The chemical problem at this site is to cover exposed nonpolar side chains while accommodating the charges and backbone groups around them. The target is an archaeal MoaB/Mog domain-containing protein, and the site spans two helices, a strand and the adjoining loops. Every structure and outcome here is a computed prediction, and none comes from an assay.

Target sequence: MSKTSRLHREGAGKSKGILIITCSSSRAVLANSGKAFSDPSGEMIERMMKENGHHVYERKLIPDESETINAILTEALQKDVIDTIIVTGGTGISEKDVTIEVVQKLIEKELPGFGEIFRKISYDEIGAAAILTRAMAGIASNKPIFCIPGSPDAVKRSLDKLVLPELPHILKHAQGC

Starting binder, a 66-residue minibinder: QPFFFFGYFQGQPLSRTTLKALLKFFRKEVRKYEERLENGEYLDEEERLMLKNAKAYAAEAEERLA

Backbone model:
Amino acid sequence: MSKTSRLHREGAGKSKGILIITCSSSRAVLANSGKAFSDPSGEMIERMMKENGHHVYERKLIPDESETINAILTEALQKDVIDTIIVTGGTGISEKDVTIEVVQKLIEKELPGFGEIFRKISYDEIGAAAILTRAMAGIASNKPIFCIPGSPDAVKRSLDKLVLPELPHILKHAQGC
Amino acid sequence: QPFFFFGYFQGQPLSRTTLKALLKFFRKEVRKYEERLENGEYLDEEERLMLKNAKAYAAEAEERLA
């Protein structure tokens, strides 16, 4: 556990947590009550955040649909028990990819370097195809929101290189510290 | 982990606003597949499951909003 992560937990008194949202219309429709459903990217986010000492408050799988995403996010922004929101999926450039557009409308202050650096590190692995990858981060209601692509490789890269190293500092700034 | 089929996600109930948005989405999915069937199109196994689930989820959302 990093020194910054340990200090964050010790300073909070009572743990706040991360809301993880997977946006995938096909996975949301295919989910079945009482049966396991596949959400490998959401599972990876939950595992990696827990392994690095963070509390996961909830994990949701929802359609990549504007009204649904907005409803879930606006509700989450009002909950004191949630201090961080990570959204995966729906970040492509097709007509059906709406996650970035919904989140952008809720963001009060954007972290433009997040998307810039994500594409830089993605370029090292996939070359020019990186221009098609969209990722963003920003602050709303004193909480960081991260939007990352839905593939497990993109999730791992985003968390290992960006979210996990900087989350404690981003949280301090978001909360006015 | 089940998320909204019972109106819950990890033990948390879904809000009415979220249920309304989901109902609208699942009704649209049902209409999409039903229109394809009416046009004589073949639905593969996954698509038939998607139609079946979308119907069930719309019905569940309607029940919870009632």

The binder has an N-terminal loop and two helices. In helix 1, T18, A21, L22 and F25 lie along a target surface that includes P63, T68 and I72, while K24 forms a salt bridge with target E67. In helix 2, E46, L49, M50, N53 and Y57 gather around target V29 and L30. Each step makes replacements in the reference, the best design so far.

## Step 1

Against the starting reference, L22F+E29S+Y57L is predicted to leave binding about unchanged. Binder F22 keeps the leucine's contacts with target P63 and T68 and adds I62 and I72. Binder L57 rests against target N32, giving up the tyrosine's packing on V29 and hydrogen bond to the A31 backbone. Binder S29 makes no steady contact, and the pose shifts. Gains and losses may cancel, and the reference stays.

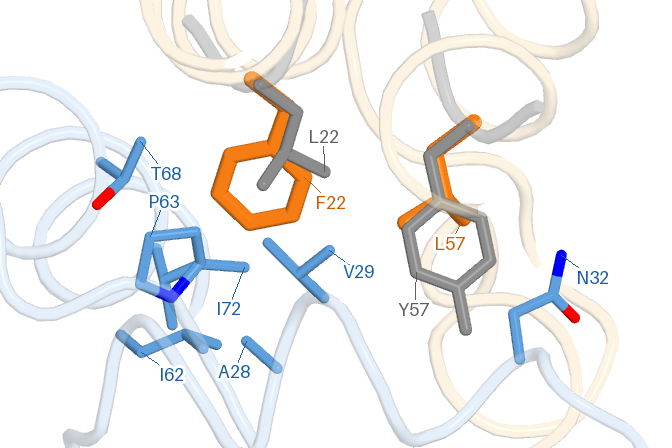
L22F and Y57L near target V29, N32, P63 and T68, with old side chains gray, new ones orange and target residues blue. Here and below, any dashes link polar atoms that lie close in one sampled model; the description keeps to bonds found in a majority of the models.

## Step 2

With F5L+T18V+A56G, predicted affinity rises. Binder positions 5 and 56 have no steady target contact before or after. At position 18 in helix 1, threonine packs against target I72, whereas valine reaches both A71 and I72. Exchanging a hydroxyl for a methyl plausibly suits this nonpolar patch, though its contribution is not isolated. All three replacements enter the reference.

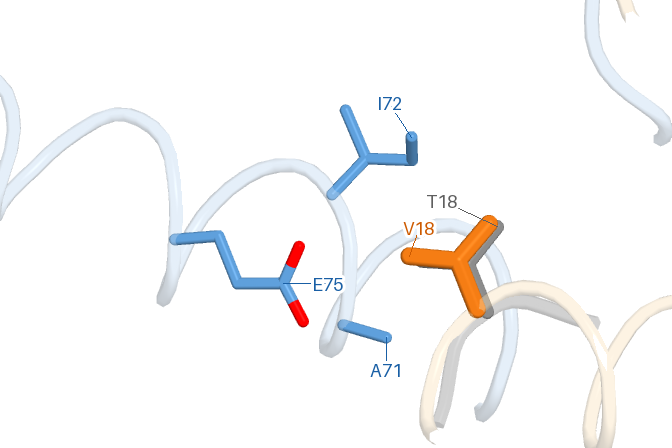
T18V beside target A71, I72 and E75.

## Step 3

In the modelled comparison with the reference, E46R+Y57K binds better. Binder K57 donates hydrogen bonds to the backbone of target A28, V29 and A31, where tyrosine bonds only to A31 and packs on V29. A target helix ends here, and an ammonium group is a likely match for its exposed carbonyls. Binder R46 only grazes target S26 and L30, losing the glutamate's packing on L30. Both replacements are carried forward.

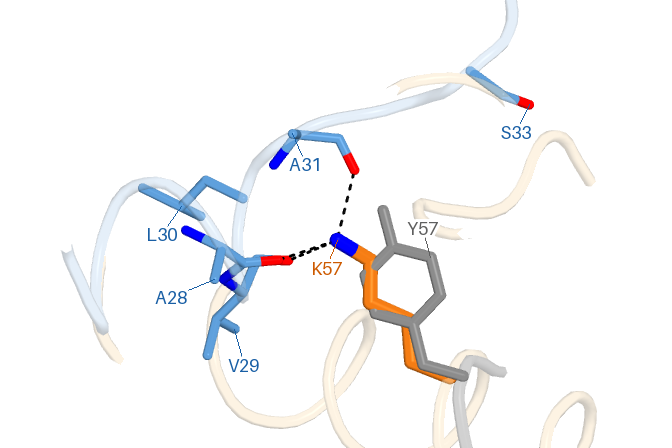
Y57K beside target A28, V29, L30 and A31.

## Step 4

For F4Y+A21L+E29L, predicted binding holds roughly steady. Binder L21 keeps the alanine's contact with target E67 but loses T68, while binder L29 now packs against target V29, which the glutamate hardly reaches. Position 4 in the loop remains marginal with either ring. These larger or greasier side chains appear to offer no net benefit, and none is kept.

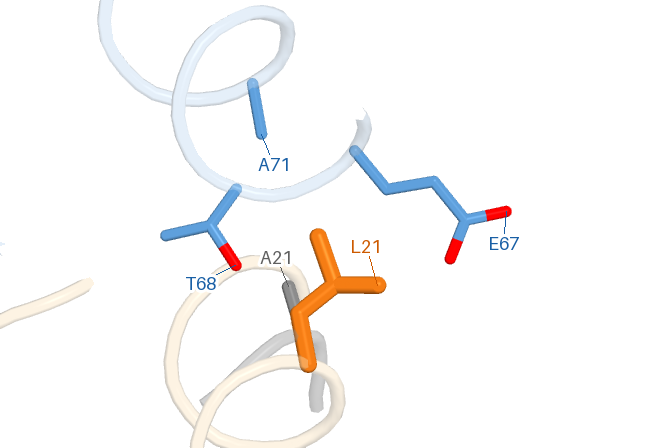
A21L beside target E67, T68 and A71.

## Step 5

The binder bearing Q10H+V18F+F26M is predicted to underperform the reference by a wide margin. It has no reliable pose, so only the old contacts offer clues. Binder V18 sits against target A71 and I72, where a phenyl ring may be too bulky, and binder F26 covers target V29, which a flexible methionine may do less well. Binder Q10 only brushes target E58. The reference stays.

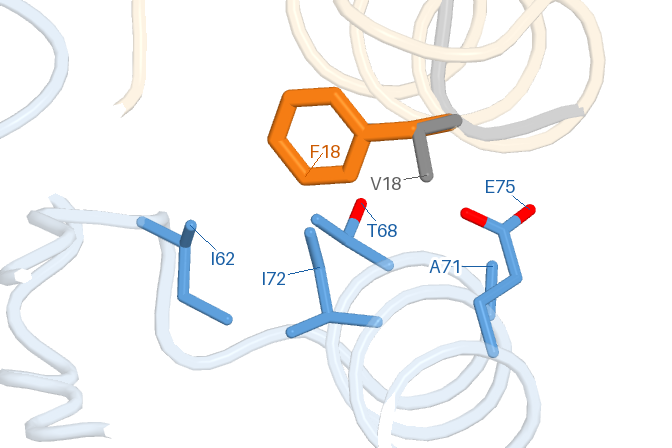
V18F laid onto the earlier design's pose, near target T68, A71 and I72.

## Step 6

Against the reference, F6G+F9E is predicted to make a better binder. Binder F6 has no steady contact, but G6 forms a backbone-to-backbone hydrogen bond with target L61. Binder position 9 moves from target K60 to E58, binder Y8 gains packing on target R59, and binder K57 on target V29. Glycine's flexibility may let the loop lie along the target strand. The glutamate forms no salt bridge, so charge pairing is not an evident explanation. Both replacements join the reference.

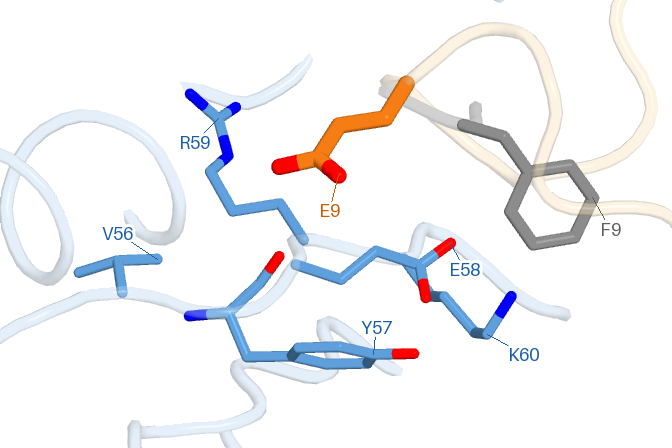
F9E beside the target stretch from V56 to K60.

## Step 7

With F25Q+M50I, predicted affinity falls sharply, and no credible pose emerges. In the reference, binder F25 spans target S25, V29, P63 and E65, and binder M50 lies across target S26, V29 and L30. Polar glutamine probably cannot replace the broad ring, and branched isoleucine lacks methionine's reach. Either could account for the loss, and neither is kept.

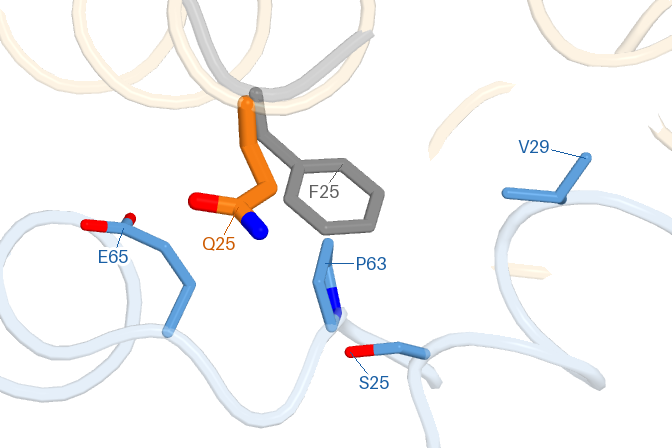
F25Q laid onto the earlier design's pose, among target S25, V29, P63 and E65.

## Step 8

The A21G+L22Y+A54I variant is computed to bind far worse than the reference. Binder G21 nearly loses the alanine's contacts with target E67 and T68, and glycine may also loosen helix 1. Binder Y22 still packs on target P63 and T68, while position 54 stays marginal. The pose shifts, and despite a new salt bridge from binder K28 to target E65, binder Y8 loses target R59 and L61. The variant is set aside.

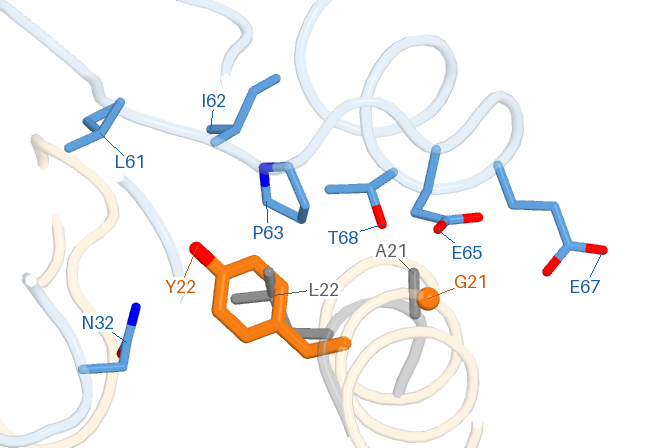
L22Y and A21G near target P63, E65, E67 and T68.

## Step 9

For S15A+R46Y, predicted binding deteriorates severely. Binder S15, in the loop before helix 1, hydrogen-bonds to target E75, and alanine has no hydroxyl to do so. Binder Y46 gains packing on target L30, but binder F4, Y8 and E9 each lose a contact. The serine may help hold the loop in place, although the tyrosine could share the blame. The reference stays.

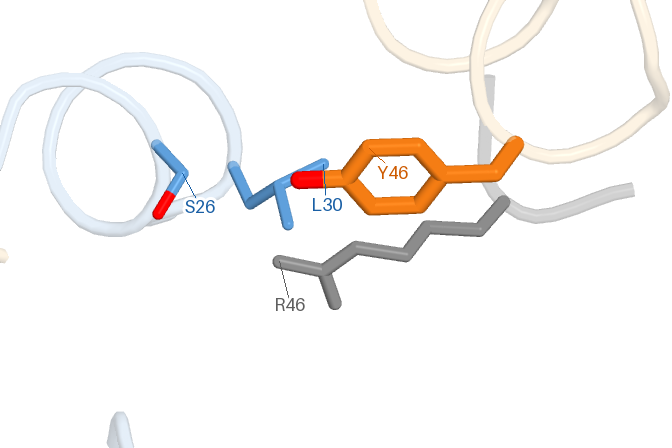
R46Y beside target S26 and L30.

## Step 10

The binder bearing L22Q+N53W is expected to bind much more weakly than the reference, and its pose is uncertain. Binder L22 normally covers target P63 and T68, where glutamine would put a polar amide. Binder N53 packs on target V29 and hydrogen-bonds to the backbone of V29 and L30, an arrangement that bulky tryptophan is unlikely to reproduce. Both replacements are dropped.

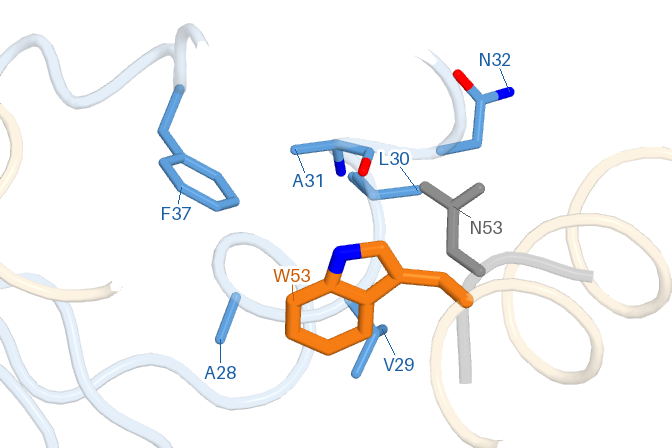
N53W near target V29, L30, A31 and N32.

## Step 11

Against the reference, V18T+R46E+K57Y is predicted to leave a far poorer binder. All three restore starting residues. Binder T18 hydrogen-bonds to target E75 but loses A71, and binder E46 regains target L30. Binder Y57 keeps packing on target V29 but makes none of the lysine's backbone hydrogen bonds. The bond between binder G6 and target L61 also disappears. This supports the earlier replacements as a group, and they remain.

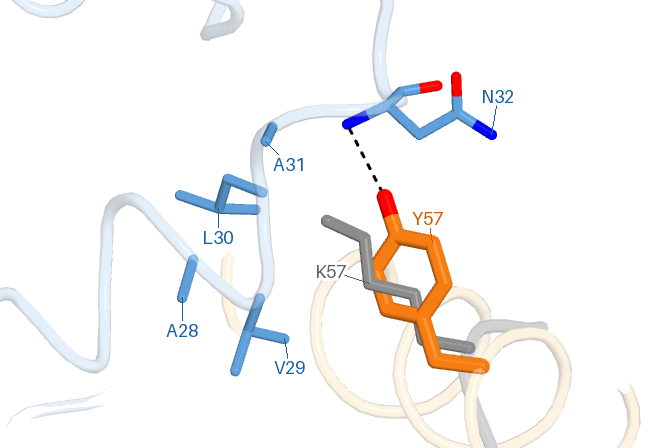
K57Y beside target A28, V29, A31 and N32.

## Step 12

With V18N+L22H, predicted affinity drops steeply, and the binder cannot be placed with confidence. Binder V18 and L22 lie one helical turn apart and together cover target P63, T68, A71 and I72. Burying two polar side chains there would probably cost hydration without adequate hydrogen bonds in return. The reference keeps valine and leucine.

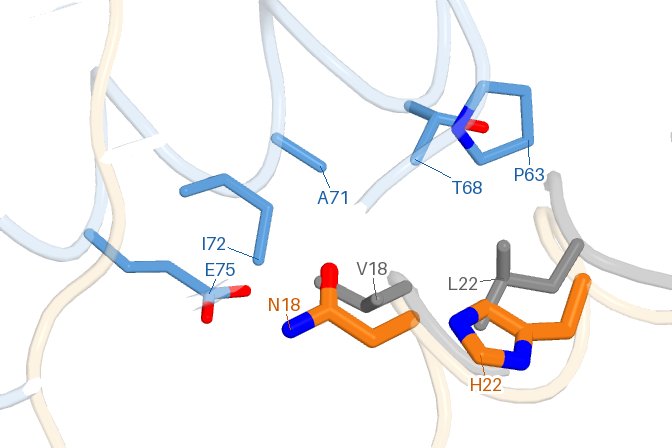
L22H and V18N laid onto the earlier design's pose, near target P63, T68, A71 and I72.

## Step 13

The V18A+K24N variant is computed to bind worse than the reference. Binder A18 only skims the target A71 and I72 patch that valine covers. Binder N24, shorter and neutral, loses the salt bridge to target E67. Binder G6 and Y8 also release target L61. Reduced packing and lost charge pairing are both plausible causes, and the variant is not kept.

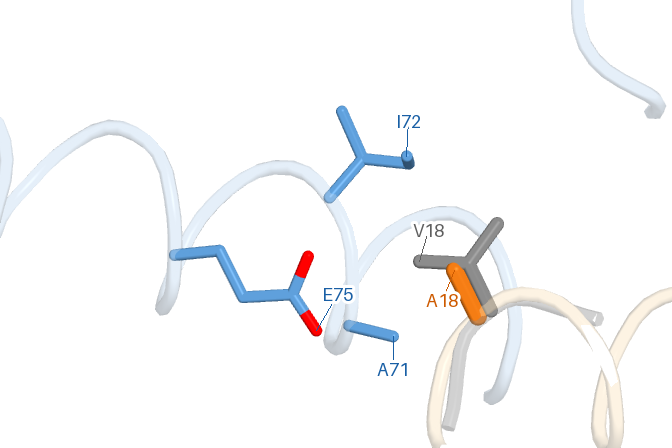
V18A beside target A71, I72 and E75.

## Step 14

For L22P+F26L, predicted binding declines heavily, with no dependable pose. Proline lacks a backbone NH and probably distorts binder helix 1 just where L22 meets target P63 and T68. Leucine at binder position 26 also offers target V29 less surface than phenylalanine, but its effect cannot be separated from the proline's. The reference stays.

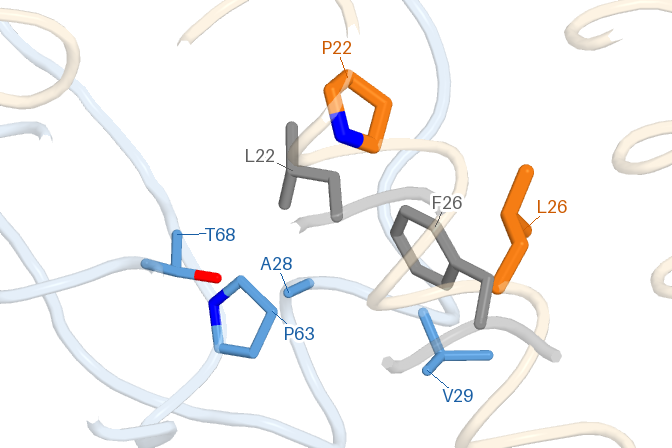
L22P and F26L laid onto the earlier design's pose, near target V29, P63 and T68.

## Step 15

The binder bearing F25L+A54D is predicted to fall far short of the reference, and again no pose is trustworthy. Leucine keeps binder position 25 nonpolar but may be too small to stretch from target V29 to P63 and E65. Binder A54 lies just at the edge of target V29, so aspartate could bring a charge into nonpolar surroundings. Neither replacement is retained.

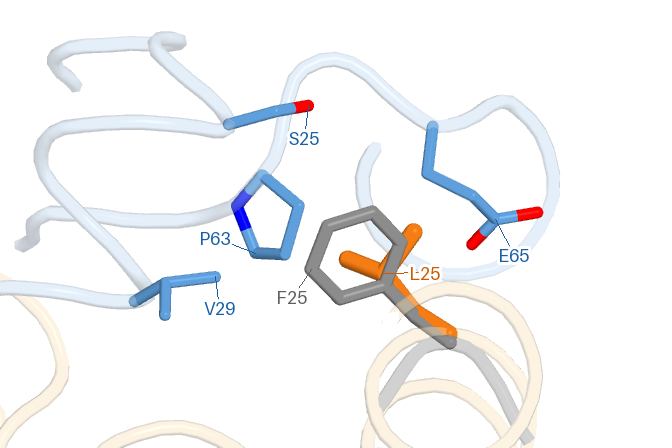
F25L laid onto the earlier design's pose, among target S25, V29, P63 and E65.

## Step 16

Against the reference, E29R+L49Q is predicted to give a much poorer binder. Binder Q49 loses the leucine's packing on target L30, and the binder adopts a different pose. There, binder R29 forms a salt bridge with target E108 and a hydrogen bond to the L106 backbone, whereas the original glutamate only grazes target V29. These bonds lie outside the original site and apparently do not compensate for leaving it. The reference stays.

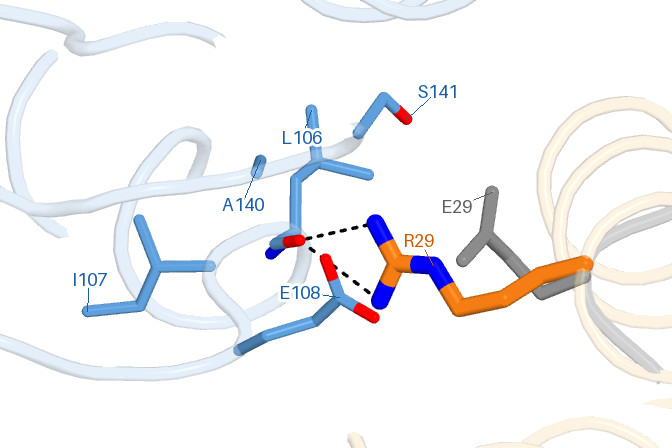
E29R near target L106, I107 and E108, with the old binder laid onto the new pose.

## Step 17

With G6Q+M50L, predicted affinity falls. Binder Q6 loses the glycine's backbone bond to target L61. Binder L50 still covers target V29 and L30 but no longer reaches S26, and nearby binder N53 loses both backbone hydrogen bonds. Leucine may seat helix 2 differently, while glutamine may restrict the loop. Neither is carried forward.

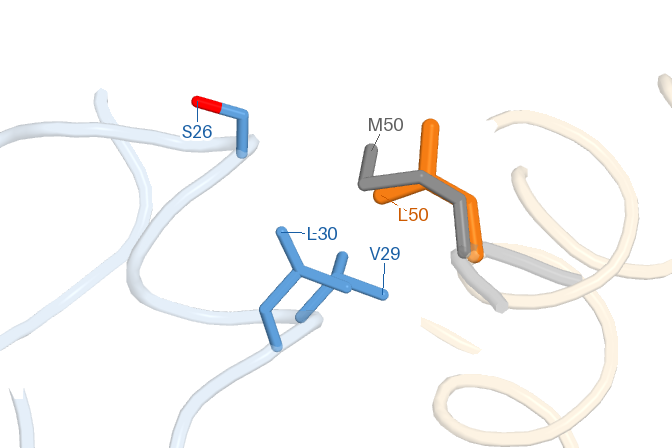
M50L beside target S26, V29 and L30.

## What the target wants

The best design is the reference from step 6, carrying F5L+F6G+F9E+T18V+E46R+A56G+Y57K. It is predicted to bind far better than the start, with a confidently modelled interface.

Final sequence: QPFFLGGYEQGQPLSRTVLKALLKFFRKEVRKYEERLENGEYLDERERLMLKNAKGKAAEAEERLA

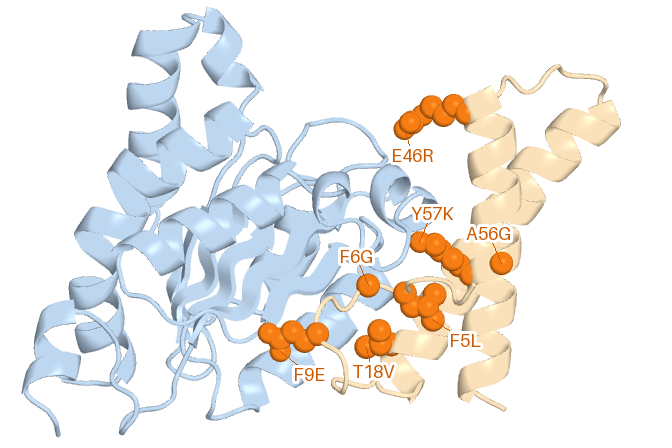
The whole final complex, with the target pale blue, the binder pale orange and side chains that differ from the start as orange spheres.

The predictions favor a closely fitted nonpolar core, though every step changes several residues and individual preferences remain inferences. On binder helix 1, that means compact valine at 18 for target A71 and I72, alanine at 21, and leucine at 22 for target P63 and T68, where phenylalanine also appears tolerated. Binder F25 and F26 supply rings against target V29, while L49 and the long, flexible M50 on helix 2 cover target L30.

Around this core, the predictions favor specific polar partners. Binder N53 and K57 donate hydrogen bonds to the target backbone between A28 and A31, binder K24 pairs with target E67, and binder S15 bonds to target E75. Glycine at binder position 6 appears to help the loop, together with Y8, pair with the backbone of target L61 and R59.

The predictions argue against polar replacements in the core, proline or glycine in the middle of helix 1, large rings at binder positions 18 and 53, and smaller side chains at 25 and 26. They also give little reason to seek an extra contact at the expense of the pose or its backbone hydrogen bonds.